Researcher: The target is a DUF2513 domain-containing protein from Betaproteobacteria: MKRDFDLIRIILLEFESRPPSNIPLKFQHDDYDPAIINAHMTLLIEAGLLDGSTHEQINGPKFAFPIGLTWEGHDFLDSIKDPTLWEKAKKNVITPAGGVAFSVLKDWAVSEAKRHLGLP

The starting nanobody, numbered sequentially along its chain, is: QVQLQESGGGLEQPGGSLRLSCATSGVRFIFNTLGWYRQAPGKQRELVATFNRYGFRSYADFVEGRFTISRDNAKNTVYLQMNGLRPEDTAVYYCHARGPGGYYGVEVQYWGQGTQVTVSS

Predicted structure:
């Protein structure tokens, strides 16, 4: 499964708009298979962008219980939350490379924010 | 000004169905999340379902697949289809919205007045 950065962005946006909660929720989206949503939430927890737990399964993928954004998740989302900046990231970084490492995208977004503020 | 008005509550038997509606007014594309909460007598208000502007729906575990949240953007209306009703579903059901409400675009919450759902025991 390739990471879908549009899905990653909308997952992070969903958790930004929610109060912190350890109440279990079931998520659905008409454009995404539930297994794909779960796989992305698992990856985001493992990457430290979402807080929550994952559970091993013997004959299946890990199962995710996200509860909110981490500090790093907020920082990353703030770098790509603006739709104009997000389109730049897709056009200039993600699309030309055929995908990118998360660290490369994060470094690019930080550099872009510094340039916008006039910082070296 | 954002306004939320619920309808469709009433009395039903166990196993029955109701469809709640919430008519909304205001700039709908700025809402981040629309949803339904409920409050039974002597209990805290609790989340039932949400639907955000990016297409994510979430449901509390107690829903157990019985309820479905939906929206009709052309009618500015949010729905909660409630099937398999149980006596413990008896509560006032509130429509809820979050969105930019201020001069600075800070998210604010909006609540309807509620509609009573009663499931006979």
């Amino acid at each position: 499964m390739k990471r879908d950065f549009d899905l990653i962005r909308i997952i992070l946006l969903e958790f930004e708009s929610r109060p912190p909660s350890n109440i279990p929720l079931k998520f659905q989206h008409d454009d995404y298979d539930p297994a794909i949503i779960n796989a992305h939430m698992t990856l985001l927890i493992e990457a430290g962008l979402l807080d929550g737990s994952t559970h091993e399964q013997i004959n299946g993928p890990k199962f995710a219980f996200p509860i909110g954004l981490t500090w790093e998740g907020h920082d990353f989302l703030d770098s790509i939350k603006d739709p104009t900046l997000w389109e730049k990231a897709k056009k200039n970084v993600i699309t030309p490379a055929g995908g990118v490492a998360f660290s490369v995208l994060k470094d690019w977004a930080v550099s872009e924010a510094k340039r916008h503020l006039g910082l070296p | 000004q954002v306004q939320l008005q619920e309808s469709g509550g009433g009395l039903e038997q166990p196993g029955g169905s109701l469809r709640l509606s919430c008519a909304t007014s205001g700039v709908r594309f700025i809402f981040n999340t629309l949803g339904w909460y409920r409050q039974a007598p002597g209990k805290q208000r609790e989340l039932v379902a949400t639907f955000n502007r990016y297409g994510f729906r979430s449901y509390a575990d107690f829903v157990e697949g019985r309820f479905t949240i939906s929206r009709d953007n052309a009618k500015n209306t949010v729905y909660l289809q409630m099937n398999g009703l149980r006596p413990e579903d008896t509560a006032v059901y509130y429509c809820h919205a979050r969105g930019p409400g201020g001069y600075y675009g800070v998210e604010v919450q909006y609540w309807g007045q509620g509609t009573q759902v009663t499931v006979s025991s």

Modeller: All structures and binding outcomes here are computed, not measured.

Researcher: I only have budget for candidates that improve binding. Does F56N/Y59H qualify?

Modeller: It doesn't; predicted binding drops sharply. In the binder's CDR2, Phe56 rests against the target's Leu7, Ile10, Ile11, His29 and Ile37, while Tyr59 pairs backbones with target Lys26. The candidate has no reliable pose. Polar asparagine probably suits that greasy patch poorly, but the swaps can't be judged separately.

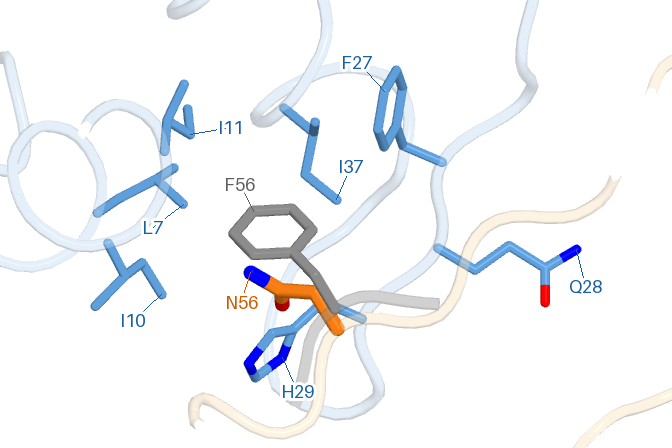
F56N on the earlier pose, old side chain gray and new orange, with target residues including Ile10, His29 and Ile37 in blue. Each close-up shows one of several predicted models, with close polar atoms joined by dashes; a bond that most other predictions lack is treated as absent in the text.

Researcher: Does T50Y/R57G lose affinity?

Modeller: Yes, the predicted loss is large. The binder's Thr50 hydrogen-bonds to target Arg18, and its Arg57 pairs backbones with Gln28 and forms a salt bridge with Asp30. The candidate can't be placed confidently. Tyrosine may crowd the site, and glycine gives up the charge and may loosen the backbone.

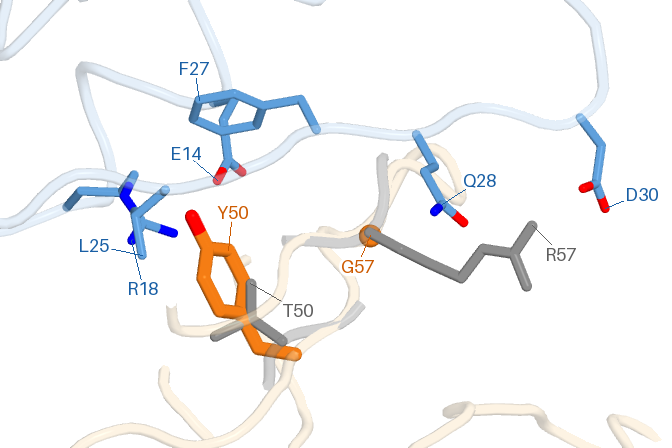
T50Y/R57G on the earlier pose, with target Arg18, Gln28 and Asp30.

Researcher: Is R57K predicted to improve on the working design?

Modeller: No, it's roughly equal. Lysine keeps the backbone bond and salt bridge and also leans on target Gln28, although the binder's Ser58 loses its hydrogen bond to Arg18. Either positive side chain seems to serve opposite Asp30.

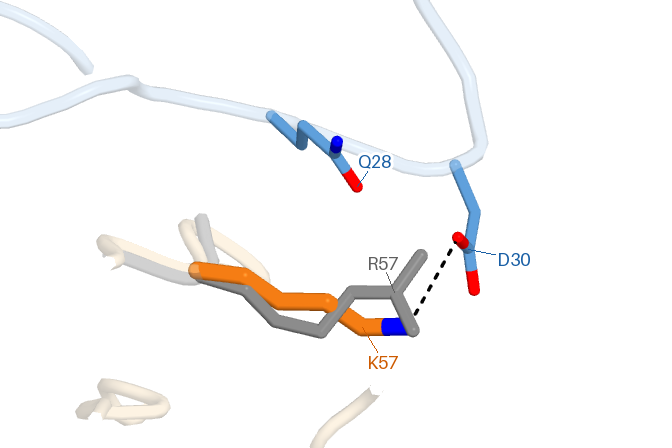
R57K with target Gln28 and Asp30.

Researcher: Does F56H earn a place in the budget?

Modeller: It doesn't; predicted binding falls steeply, and no dependable pose emerges. Histidine keeps a ring but is more polar than phenylalanine, which suggests that the patch around target Ile10 needs hydrophobicity more than a ring.

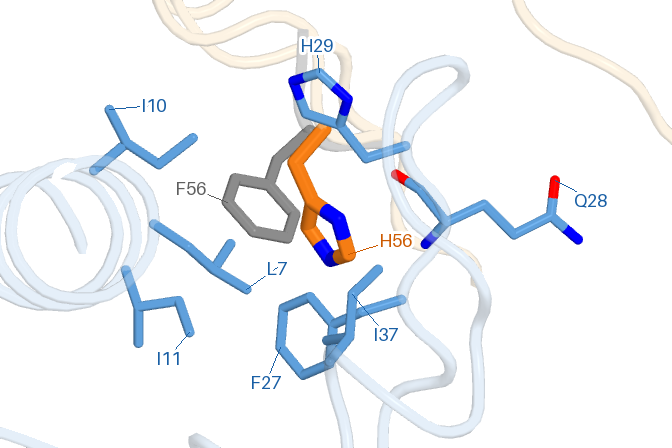
F56H on the earlier pose, with target Ile10, Ile11, His29 and Ile37.

Researcher: Does Y59E/E107L cost affinity?

Modeller: Yes, predicted affinity is lower. The binder's Tyr59 lies against target Gln28, whereas Glu107 in CDR3 only grazes Ser17. Losing the tyrosine's surface could matter, but with an uncertain pose I can't apportion the loss.

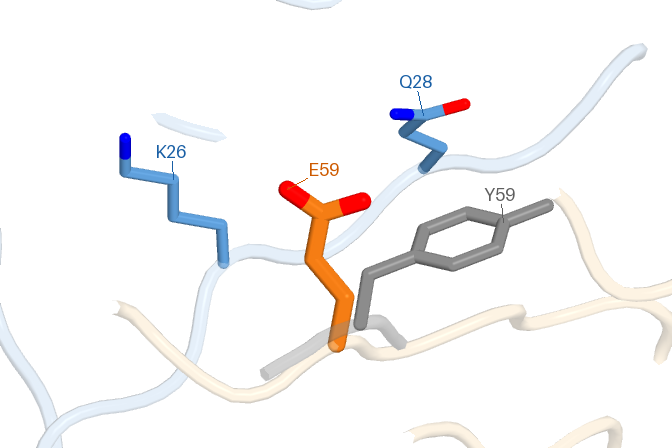
Y59E with target Lys26 and Gln28.

Researcher: Would Y54G/Y59H be an improvement?

Modeller: No, it's a big predicted step backward, with no trustworthy pose. The binder's Tyr54 covers Ile10 and Leu13 on a target helix and makes a backbone hydrogen bond to His29. Glycine leaves nothing to cover them with, though His59, present in both this and an earlier poor candidate, may contribute.

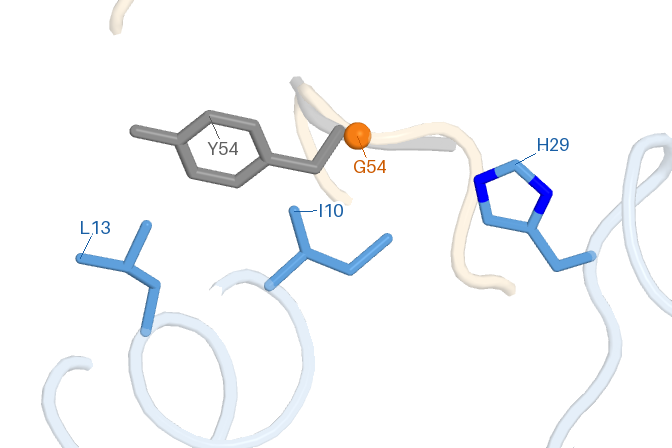
Y54G on the earlier pose, with target Ile10, Leu13 and His29.

Researcher: Is N52F/Y59S worth paying for?

Modeller: It isn't; predicted binding is flat. The binder's Phe52 trades asparagine's hydrogen bond to Glu14 for packing against Glu14 and Phe27. Ser59 gives up the Lys26 and Gln28 contacts and just brushes Leu25.

The binder's Arg53 and Tyr54 gain backbone hydrogen bonds to Glu14, and Arg53 meets Ser17. Meanwhile Tyr54 leaves Ile10, and the bonds from Ser58 to target Arg18 and Arg98 to target Ser17 disappear. Gains and losses apparently cancel.

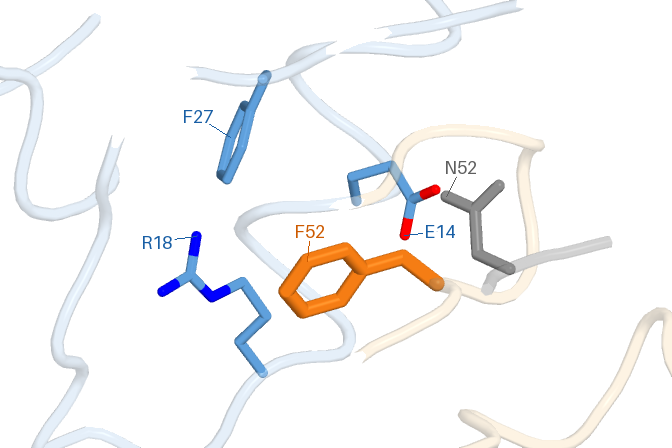
N52F with target Glu14, Arg18 and Phe27.

Researcher: Does T50I/Y59F weaken binding?

Modeller: Yes, it's predicted to, and the pose is uncertain. Each swap removes a hydroxyl from the binder. Isoleucine can't reproduce Thr50's hydrogen bond to target Arg18, a plausible cause, but neither swap is isolated.

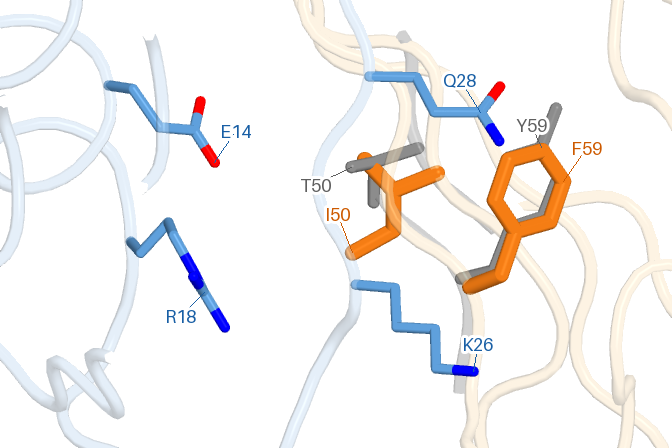
T50I/Y59F with target Glu14, Arg18, Lys26 and Gln28.

Researcher: Does Y54L/R98D beat the working design?

Modeller: No, it's predicted to be far weaker, with no convincing pose. Leucine reshapes the side chain facing target Ile10 and Leu13. In CDR3, aspartate reverses the charge and can't donate Arg98's hydrogen bond to the Ser17 backbone. Either could be responsible.

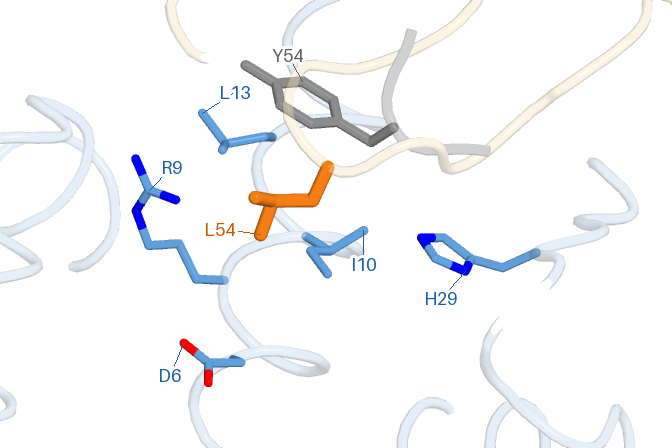
Y54L with target Arg9, Ile10, Leu13 and His29.

Researcher: Does F56L qualify for the budget?

Modeller: It qualifies; predicted binding rises greatly. Leucine keeps target Ile10 and His29, lets go of Leu7, Ile11 and Ile37, and picks up Glu14 and Phe27. The binder's Arg57 also settles against Gln28. A smaller side chain that is still hydrophobic may seat better between the target's helix and strand. This becomes the working design.

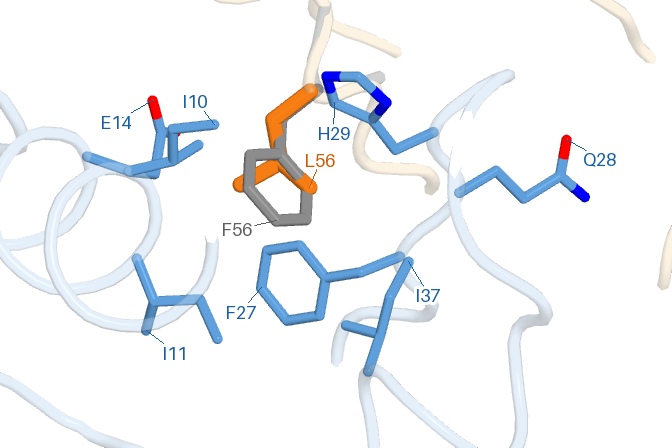
F56L with target Ile10, Glu14, Phe27 and His29.

Researcher: Does adding R57T/Y59I lose affinity?

Modeller: Yes, a great deal in the prediction, and the pose becomes unreliable. Both binder positions pair with the target's strand, at Gln28 and Lys26. Branched residues usually suit strands, so I suspect the missing charge opposite Asp30 or the altered side-chain packing.

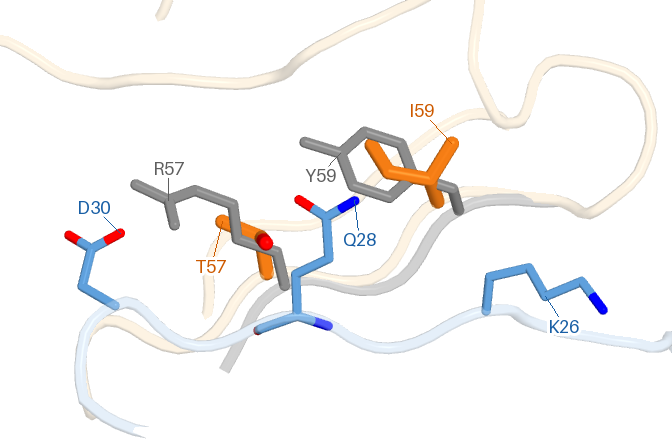
R57T/Y59I on the earlier pose, with target Lys26, Gln28 and Asp30.

Researcher: Is N32K/Y54E an improvement on the working design?

Modeller: Yes, a predicted improvement, and both swaps carry forward. The binder's position 32, in CDR1, has no stable target contact before or after. Glu54 keeps tyrosine's packing on Ile10 and Leu13, presumably through its carbon stem, and the backbone bond to His29. The binder's Arg98 loses a hydrogen bond to Ser17 but retains the one to its backbone. These contacts don't explain the gain, and neither swap can claim it alone.

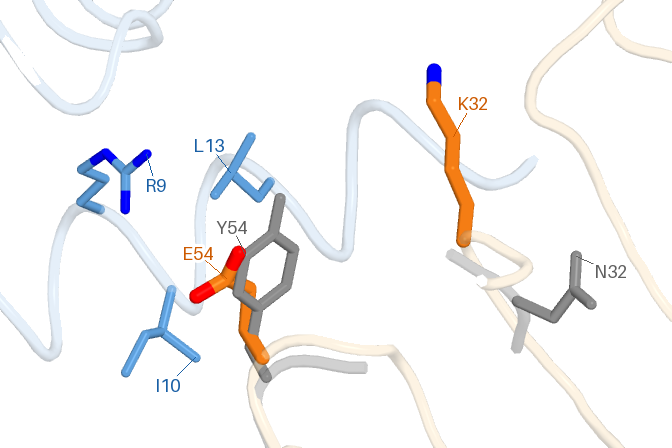
N32K/Y54E with target Arg9, Ile10 and Leu13.

Researcher: Should I spend on R57K/S58A?

Modeller: No; predicted binding is level. Lys57 preserves the bonds to target Gln28 and Asp30 and adds packing on Gln28. Ala58 still touches Phe27 but can't hydrogen-bond to Arg18, and the binder's framework Leu47 loses contact with Leu25. The serine hydroxyl looks dispensable here.

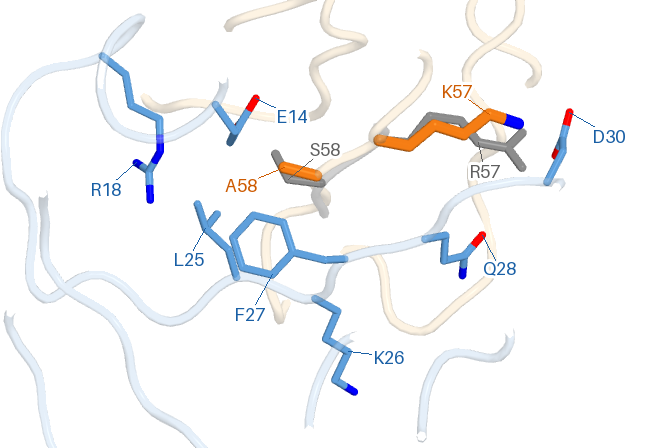
R57K/S58A with target Arg18, Phe27, Gln28 and Asp30.

Researcher: Does L56P give up affinity?

Modeller: Yes, the modelled loss is severe, and no credible pose remains. Proline lacks leucine's reach toward target Ile10, Glu14, Phe27 and His29. It may also distort the backbone just where the binder's Arg57 pairs with the target strand.

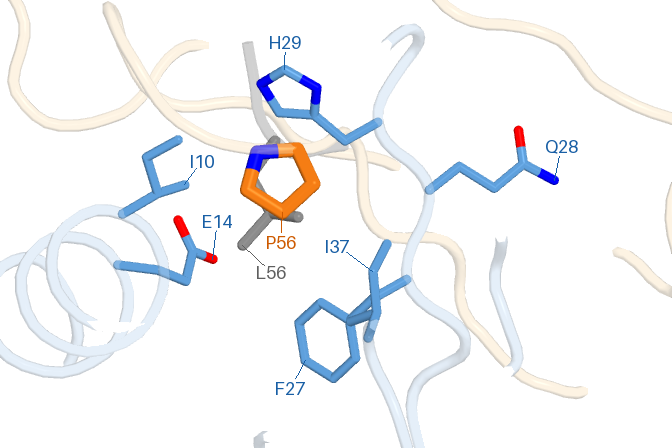
L56P on the earlier pose, with target Ile10, Glu14, Phe27 and His29.

Researcher: Does R98L improve on the working design?

Modeller: No, the prediction is about equal. Leucine replaces the hydrogen bond to target Ser17 with packing on the same residue. The binder's Glu107 comes near the like-charged Glu16, and its Leu47 loses contact with Leu25. Arginine seems unnecessary here, but the swap isn't kept.

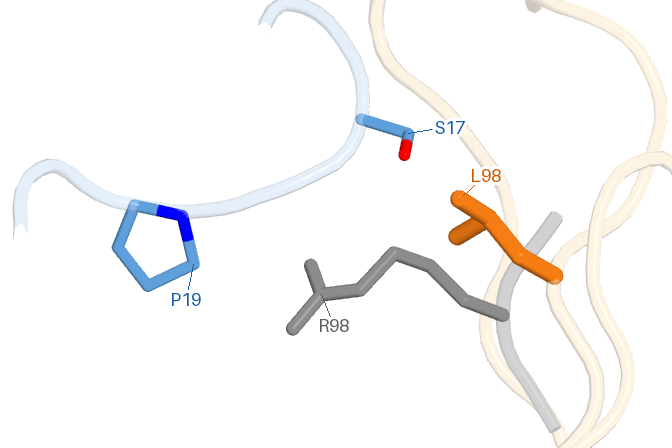
R98L with target Ser17 and Pro19.

Researcher: Which design is best overall?

Modeller: The one carrying N32K/Y54E/F56L. It is predicted to bind far better than the start, with moderate confidence in its interface. Its sequence is: QVQLQESGGGLEQPGGSLRLSCATSGVRFIFKTLGWYRQAPGKQRELVATFNREGLRSYADFVEGRFTISRDNAKNTVYLQMNGLRPEDTAVYYCHARGPGGYYGVEVQYWGQGTQVTVSS

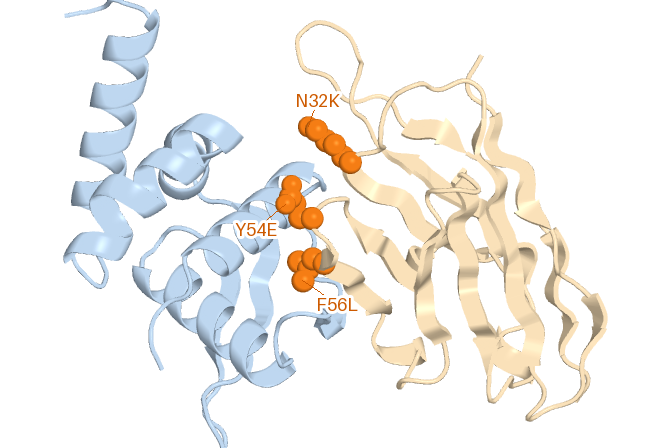
The final complex, target pale blue and binder pale orange, with side chains that differ from the start as orange spheres.

Researcher: What does this target want from a binder?

Modeller: The predictions favor an interface carried by CDR2. Position 56 prefers leucine, a compact hydrophobic side chain among target Ile10, Glu14, Phe27 and His29. Position 54 covers Ile10 and Leu13 with tyrosine or glutamate, the latter favored in company with the binder's Lys32.

Binder positions 57 and 59 pair backbones with the target strand, with arginine or lysine at 57 facing Asp30 and tyrosine the safest choice at 59. Keep the binder's Thr50 for its bond to Arg18. Positions 52, 58 and 98 allow some change, and the framework adds Leu47 against target Leu25 and Asp61 in a salt bridge with Lys26.

Avoid histidine or proline at 56. Asparagine there, glycine or leucine at 54, an uncharged 57, a larger nonpolar or aromatic 50 and aspartate at 98 also look risky, though each appears only in paired swaps.